# Side-chain swaps in a minibinder against a bacterial N-acetyltransferase domain-containing protein

The starting design is a helical minibinder of 64 residues, set against a bacterial N-acetyltransferase domain-containing protein. Nothing here is measured in a laboratory: all structures and effects on binding are computed.

Target sequence: MKTNFTIRQAQQSDAVALKELFQNTVLVINRRDYSQAEVEDWASCGNNLSNIKERIETHYFVVAVNQQSQIVGFSSITPQGYLHSMFVHKDFQGEGIATMLLEEIERYAITAGITRITSEVSLTARPFFEKKGYVVEKEQKRKANQLSLTNFLMAKEVVFLEYYNKKVTD

Starting binder: MNVFERQLEVGLRKIGDNELHRRVFRREFKNFEKAMRAEPGLTDEDIREKAEYFIEQFLELIGR

Structure prediction before any mutation:
């Protein structure tokens, strides 16, 4: 079985699939670390498609797709270096999709002159971001829709010289 | 012109007209120069070879 994934920019026609991926992942995967009430509240943030559609236009917004053209993950970053989203389809966990998305986001950031990426990272995602070199700066509670959920403000410095140095050492 | 100034110009010429990419390259090349000057024993030829690879990797990053 072939499990190749590719990265492309999101399109407005992706919005419904992105909403469903987001809501299902929050309800199923994030339940590991958040209560049922919290994941329902968080997932309800996707009910208004205009927010996703706006981010497709205003962020660098990428999707991971499988060979059936199914969207299996997405991520986005603002021009200022705020990584807004990182979600992987609930049925495609553990296949390296988040790594592919993050590498593309970091590559874009360097080329856009962004030197520091920040993100508000869930309890569930924190170990992934720590493994990728992000450091917790602050634990916080942030309002989703009606409820406040615990997350972490995390940051990483992104520099081309480090990219170059890794290539030299191979 | 010293080897760094020459290689900076080579890189900028290959990048072309994109002002954002040129600005990022100038900043990153300055950091590269600082790192090379801190390493003892590098000849101008060593620096040229390293700079050529630096330029190649930067062009690859921006999709050239």
């Amino acid at each position: 079985m072939k499990t190749n994934f590719t990265i492309r920019q999101a399109q407005q026609s992706d919005a419904v699939a992105l909403k469903e991926l987001f809501q299902n992942t929050v309800l199923v995967i994030n339940r590991r670390d958040y209560s049922q009430a919290e994941v329902e509240d968080w997932a309800s943030c996707g009910n208004n498609l205009s927010n996703i559609k706006e981010r497709i236009e205003t962020h660098y917004f990428v999707v991971a797709v499988n060979q059936q053209s199914q969207i299996v993950g997405f991520s986005s970053i603002t021009p200022q270096g705020y990584l807004h989203s990182m979600f992987v389809h609930k049925d495609f966990q553990g296949e390296g999709i988040a790594t592919m998305l993050l590498e593309e986001i970091e590559r874009y950031a360097i080329t856009a002159g962004i030197t520091r990426i920040t993100s508000e990272v869930s309890l569930t995602a924190r170990p992934f971001f720590e493994k990728k070199g992000y450091v917790v700066e602050k634990e916080q509670k942030r309002k989703a829709n009606q409820l406040s959920l615990t997350n972490f403000l995390m940051a990483k410095e992104v520099v081309f010289l480090e990219y170059y140095n890794k290539k030299v050492t191979d | 012109m010293n080897v760094f100034e020459r290689q900076l110009e080579v890189g900028l010429r290959k990048i072309g007209d994109n002002e954002l990419h040129r600005r990022v390259f100038r900043r990153e090349f300055k950091n590269f120069e600082k790192a090379m000057r801190a390493e003892p024993g590098l000849t101008d030829e060593d620096i040229r070879e390293k700079a050529e690879y630096f330029i190649e990797q930067f062009l690859e990053l921006i999709g050239r």

The binder meets the target with its second and third helices. From helix 3, Phe54, Gln57, Phe58 and Leu61 gather around target Phe160. Leu61 also reaches target Arg107, Ile110, Thr111 and Tyr163, and its neighbour Ile62 touches Thr111. Binder Tyr53 lies against target Tyr164, Lys167 and Val168, while the backbones of binder Lys50 and Leu61 hydrogen-bond to Tyr164 and Arg107, respectively.

From helix 2, Leu20 rests on target Ala112 and Phe32 on target Tyr164. Binder Glu28 leans on target Phe160 and hydrogen-bonds to the backbone there and at Leu161.

Each mutant is made from, and compared with, the best design so far, called the reference.

## L20Y

What is the impact of L20Y on binding strength?

Prediction: Binding strength decreases, and the starting design remains the reference. Leu20, in binder helix 2, rests on target Ala112. The tyrosine mutant cannot be placed reliably on the target, so a poor fit for the larger ring is only a guess.

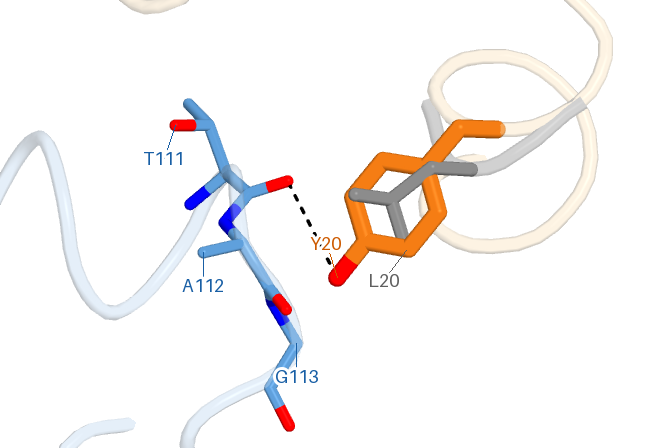
L20Y near target Thr111, Ala112 and Gly113, with the old side chain in gray, the new one in orange and target residues in blue. The close-ups each come from a single predicted structure, whose polar contacts are dashed; the description keeps to bonds found in a majority of the models.

## R27T+F54L

Could R27T+F54L weaken the interaction with the target?

Prediction: Yes, it likely weakens it, and neither swap is kept. Binder Arg27 only grazes target Gly113 and Thr115, whereas binder Phe54 sits against the rings of target Phe160 and Tyr164. Losing that aromatic contact is a plausible cost, but the mutant's placement is uncertain and the swaps cannot be separated.

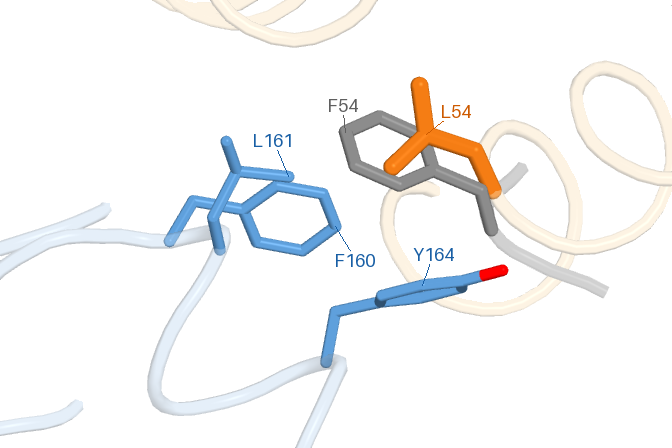
The F54L swap beside target Phe160, Leu161 and Tyr164.

## Q57L

After Q57L, does the binder attach better than before?

Prediction: Yes, it should attach far better, and this mutant becomes the reference. In binder helix 3, Gln57 touches target Phe160 and Lys167. Leucine keeps both and adds target Tyr164. A nonpolar side chain probably suits these aromatic surroundings better than an amide, which is costly to bury without a hydrogen-bond partner.

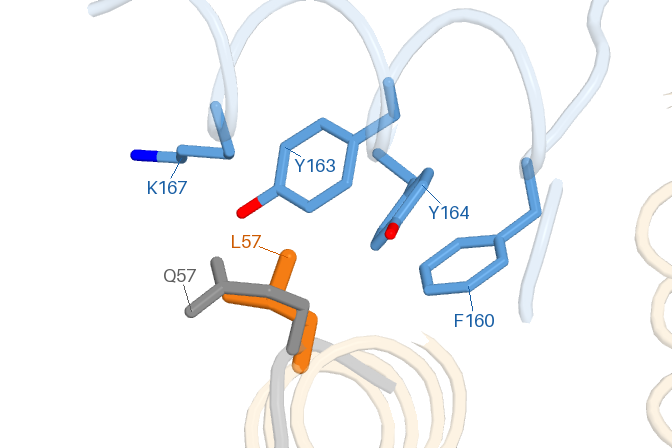
Q57L among target Phe160, Tyr163, Tyr164 and Lys167.

## F58S+I62L

How does F58S+I62L affect binding strength?

Prediction: Binding strength falls sharply, so the reference stands. Before the swaps, binder Phe58 contacts target Phe160 and binder Ile62 contacts target Thr111. No dependable bound arrangement emerges afterwards. Trading a ring for a small polar group is the more drastic change, but this pair alone cannot assign the blame.

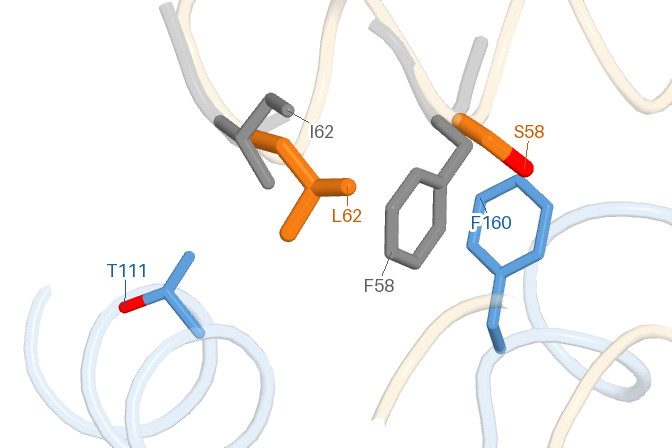
F58S+I62L with target Thr111 and Phe160.

## E28M

Could E28M weaken the interaction?

Prediction: Yes, it likely weakens it greatly, and Glu28 stays. Methionine preserves this helix 2 position's contact with target Phe160 but loses the hydrogen bond to the backbone of target Leu161. Binder Leu61 also parts from target Tyr163. Nonpolar contact alone seems a poor substitute for a polar link to the target backbone.

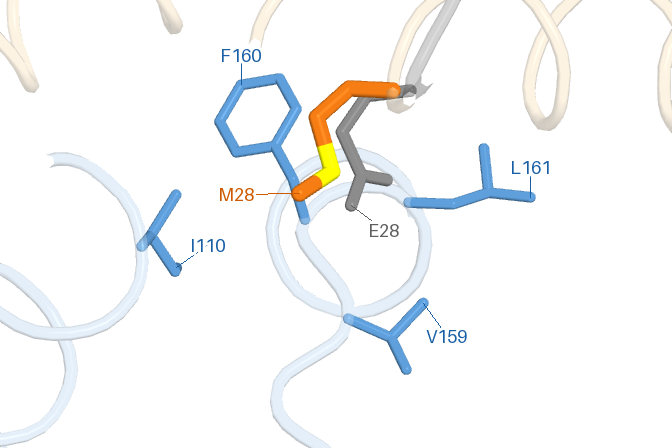
E28M beside target Ile110, Val159, Phe160 and Leu161.

## L20H

Does the binder hold the target better after L20H?

Prediction: No, it should hold less well, and the swap is dropped. Like leucine, binder His20 touches target Ala112, and it adds a hydrogen bond to the backbone of target Thr111. These contacts do not explain the decline, though partly burying a polar ring may cost more than the bond returns.

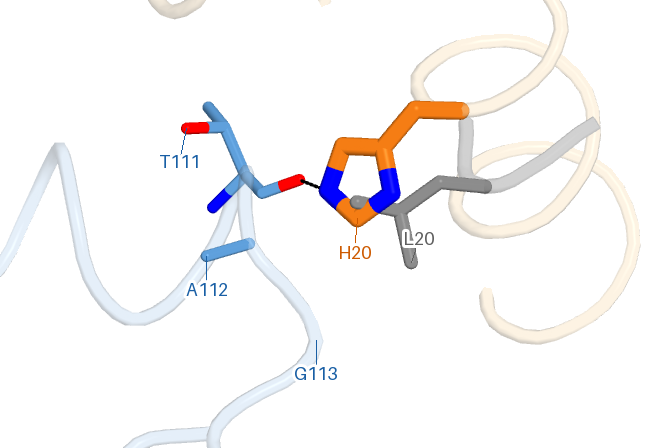
L20H next to target Thr111, Ala112 and Gly113.

## F58M

What does F58M do to binding strength?

Prediction: Binding strength is essentially unaffected, and the reference keeps Phe58. Methionine takes over the contact with target Phe160, although binder Glu28 loses its bond to the backbone of target Leu161. This suggests that a sizeable nonpolar side chain can serve here without being aromatic.

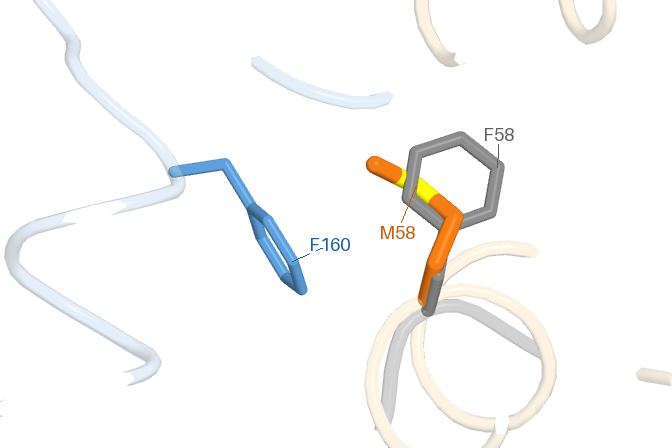
F58M with target Phe160.

## N31I+I62T

Might N31I+I62T weaken the interaction?

Prediction: Unlikely; it should strengthen it, and both swaps join Q57L in the reference. In binder helix 2, Asn31 hardly reaches target Leu161, while isoleucine settles against both Val159 and Leu161. In helix 3, Thr62 maintains the contact with target Thr111. The gain comes despite binder Glu28 losing its bond to the Leu161 backbone. The added nonpolar contact is a plausible contributor, but neither swap is tested alone.

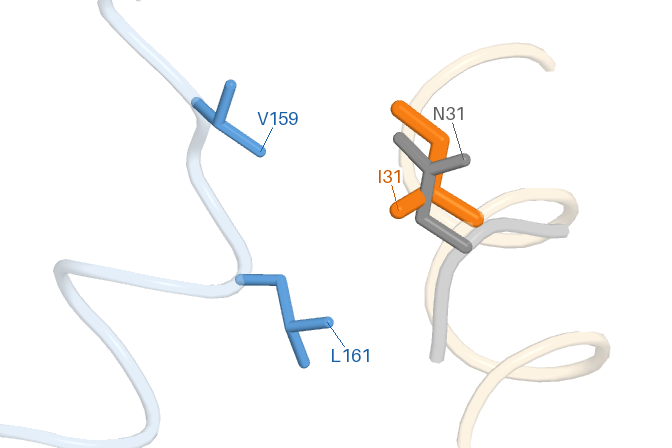
The N31I swap beside target Val159 and Leu161.

## L61V

With L61V, does the binder attach more firmly?

Prediction: No, it is expected to attach less well, leaving the reference unchanged. Binder Val61 retains the backbone hydrogen bond to target Arg107 and still meets target Phe160 and Tyr163. However, it gives up leucine's packing against Arg107, Ile110 and Thr111. Valine appears too short to bridge the two target helices.

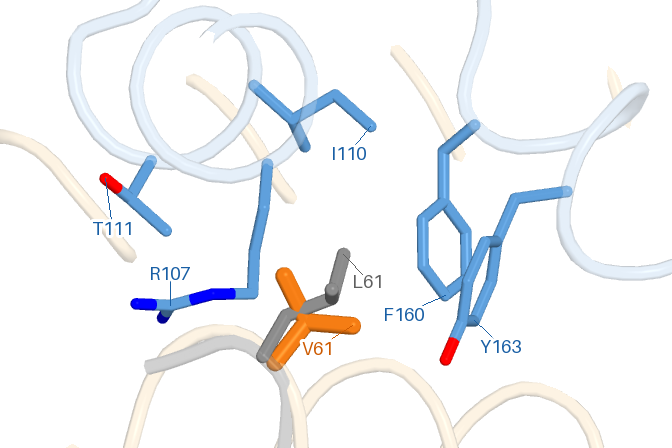
L61V among target Arg107, Ile110, Thr111, Phe160 and Tyr163.

## L20N

What is the impact of L20N on binding strength?

Prediction: Binding strength drops steeply, and Leu20 is retained. The leucine's contact with target Ala112 disappears, and asparagine finds no lasting partner. A short polar side chain presumably offers little to alanine's methyl group.

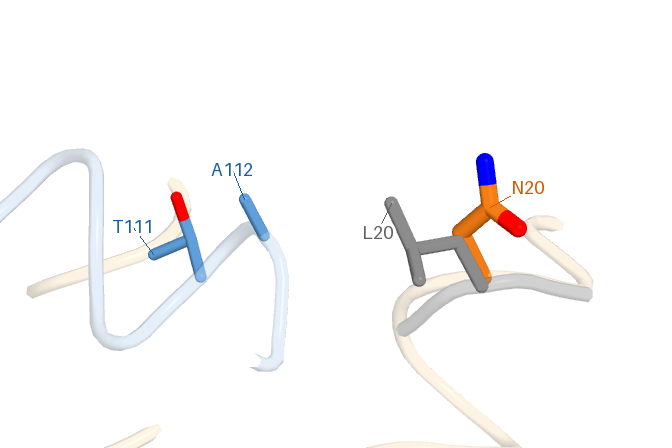
L20N near target Thr111 and Ala112.

## E28Q

Could E28Q loosen the binder's hold?

Prediction: Yes, it likely loosens it, so the swap is set aside. Like glutamate, binder Gln28 touches target Phe160 and hydrogen-bonds to its backbone. The losses lie elsewhere: binder Leu57 leaves Phe160, and binder Leu61 loses its backbone bond to target Arg107. The carboxylate may help seat the whole binder, though the local contacts do not show how.

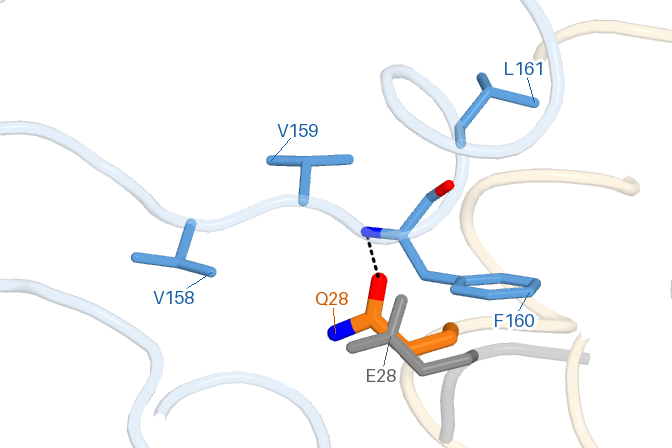
E28Q alongside target Val158, Val159, Phe160 and Leu161.

## F58S

Does F58S on its own make the binder attach better?

Prediction: No, it should attach far less well, and Phe58 stays. Serine only skims target Phe160, where the ring made firm contact. Binder Leu61 also loses target Ile110, and binder Thr62 loses target Thr111. Since methionine is tolerated, nonpolar bulk at position 58 seems to support this end of helix 3. This swap could also account for the F58S+I62L result.

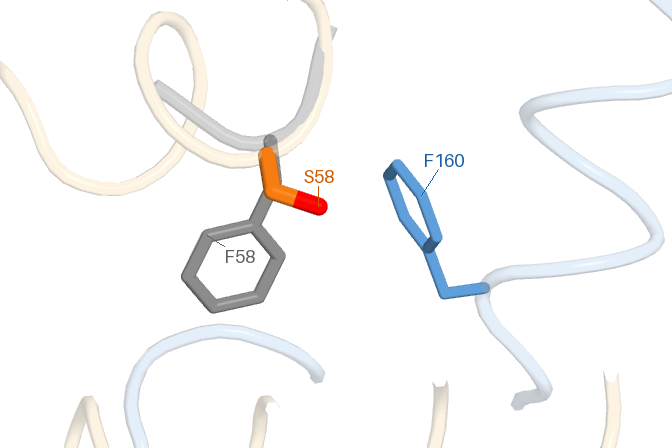
F58S opposite target Phe160.

## E28V+L61K

How does binding strength respond to E28V+L61K?

Prediction: It decreases greatly, and both swaps are discarded. The mutant has no trustworthy position on the target, so any explanation rests on chemistry. Valine cannot reproduce binder Glu28's hydrogen bond to the target Phe160 backbone, and lysine brings a positive charge where binder Leu61 adjoins target Arg107. Either or both could matter.

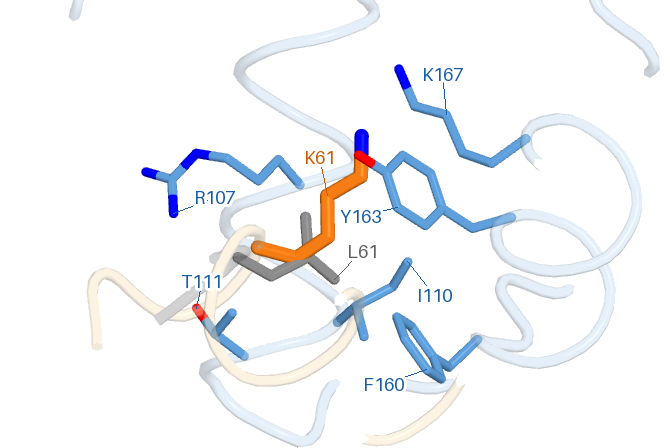
The L61K swap, laid onto the reference's pose, with target Arg107, Ile110, Thr111, Phe160, Tyr163 and Lys167.

## F54I

Could F54I weaken the interaction with the target?

Prediction: Yes, it likely weakens it severely, and the reference holds. Binder Phe54 nestles against target Phe160 and Tyr164, but the mutant complex is too uncertain for its contacts to be read. Isoleucine is also nonpolar, so the ring's size or flat shape may be what counts, in keeping with the R27T+F54L result.

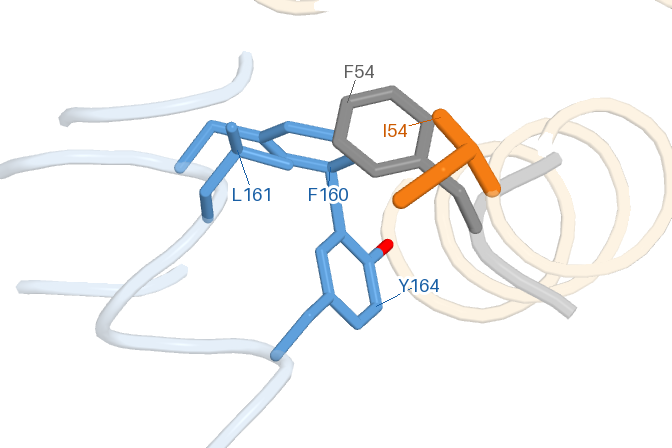
F54I near target Phe160, Leu161 and Tyr164.

## V24I+L61R

After V24I+L61R, is the binder better attached?

Prediction: No, it should be much less well attached, and neither swap is carried forward. Binder Val24 brushes the target from Ile110 to Gly113, and isoleucine makes firmer contact with Thr111 and Gly113. Binder Arg61 still meets target Arg107, Phe160 and Tyr163, but loses Ile110, Thr111 and the backbone hydrogen bond. Its positive charge also sits close to that of Arg107. Meanwhile, binder Leu20 leaves target Ala112. Repulsion is a reasonable suspect, although V24I may share responsibility.

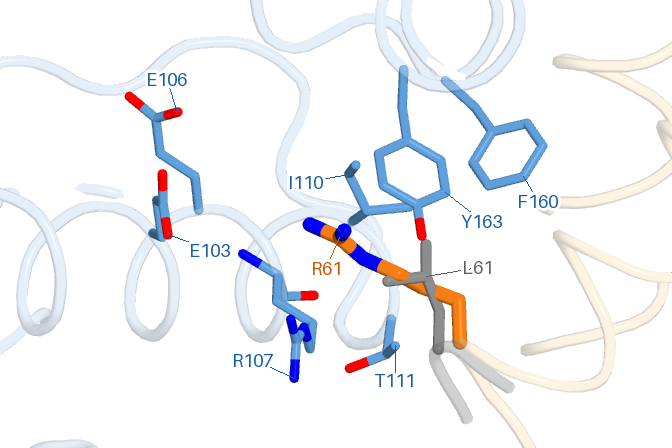
The L61R swap among target Glu103, Glu106, Arg107, Ile110, Thr111, Phe160 and Tyr163.

## Y53D

What effect does Y53D have on binding strength?

Prediction: Binding strength decreases by a wide margin, so Tyr53 remains. This helix 3 tyrosine spreads across target Tyr164, Lys167 and Val168, whereas aspartate scarcely reaches Tyr164. No salt bridge to Lys167 appears in compensation. Broad surface coverage is probably what the position supplies.

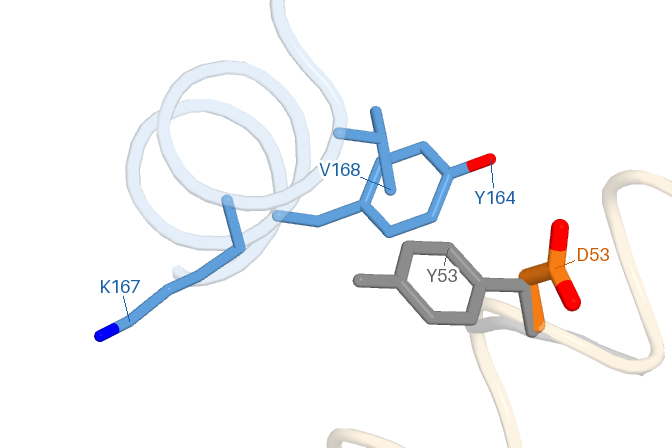
Y53D facing target Tyr164, Lys167 and Val168.

## L61Y

Might L61Y weaken the interaction?

Prediction: Unlikely; it should strengthen it, and this mutant becomes the reference. Binder Tyr61 gives up target Thr111 but keeps Arg107, Ile110, Phe160 and Tyr163, along with the backbone hydrogen bond. In helix 2, Val24 now presses on target Ile110 and Glu28 on target Val159. A large, uncharged ring may fill the space between the target helices more fully and help helix 2 settle.

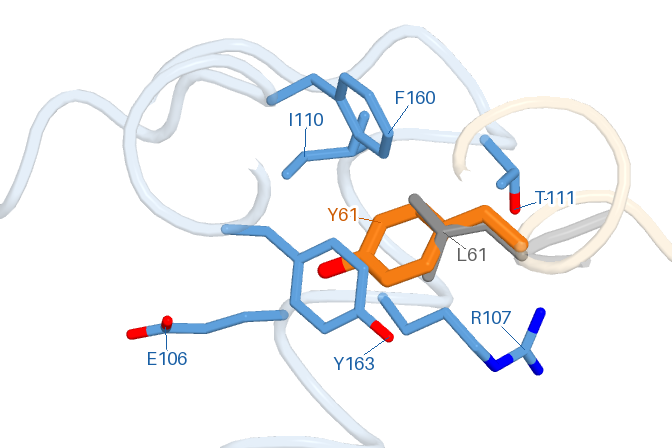
L61Y among target Glu106, Arg107, Ile110, Thr111, Phe160 and Tyr163.

## L57I

Does the binder attach better after L57I?

Prediction: No, it is expected to attach far less well, and Leu57 is kept. In the current reference, that leucine touches target Phe160, Tyr163, Tyr164 and Lys167. Isoleucine loses Tyr163. The side chains are isomers, so shape is the likely cause: branching next to the backbone changes the reach and suits a helix less well.

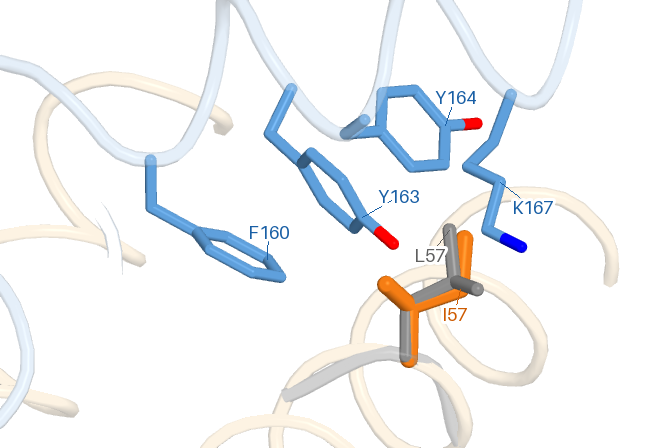
L57I beside target Phe160, Tyr163, Tyr164 and Lys167.

## V24S

What is the impact of V24S on binding strength?

Prediction: Binding strength decreases, and Val24 stays. Serine exchanges valine's nonpolar contact with target Ile110 for a hydrogen bond to its backbone and a contact with target Thr111. Binder Glu28 picks up Ile110, while binder Thr62 loses Thr111. The new bond apparently does not repay the lost packing.

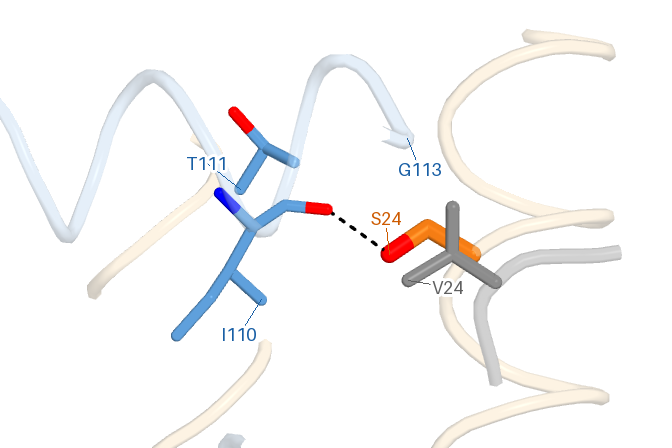
V24S near target Ile110, Thr111 and Gly113.

## The resulting design

The best design overall carries Q57L+N31I+I62T+L61Y. It is predicted to bind far better than the start, and its interface is modelled with confidence.

Final binder: MNVFERQLEVGLRKIGDNELHRRVFRREFKIFEKAMRAEPGLTDEDIREKAEYFIELFLEYTGR

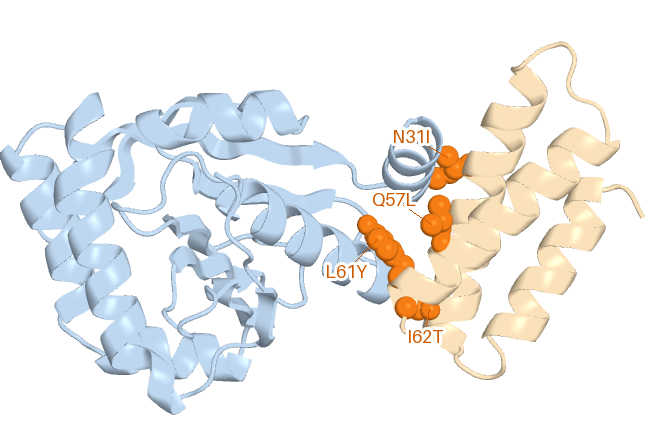
The whole final complex, with the target in pale blue, the binder in pale orange and the side chains that differ from the start as orange spheres.

## What this target wants from a binder

The predictions favor a closely fitted, largely nonpolar face on binder helix 3, covering target Phe160, Tyr163 and Tyr164. That means aromatic rings at binder positions 53 and 54, leucine at 57, and phenylalanine or methionine at 58. At 61 they favor tyrosine, which is uncharged and long enough to reach target Arg107 and Ile110 as well. Threonine at 62 is favored together with isoleucine at 31, though their separate contributions are unknown.

On binder helix 2, the predictions favor leucine at 20 and valine at 24, facing target Ala112 and Ile110. Position 28 is the polar exception, where glutamate bonds to the target backbone and fares better than glutamine or methionine.

They argue against small polar residues at binder positions 20, 24, 53 and 58, against side chains branched next to the backbone at 54, 57 and 61, and, less certainly, against a positive charge beside target Arg107. An added hydrogen bond is no guarantee either: at both 20 and 24, the nonpolar side chain is predicted to bind better than the polar one that makes the bond.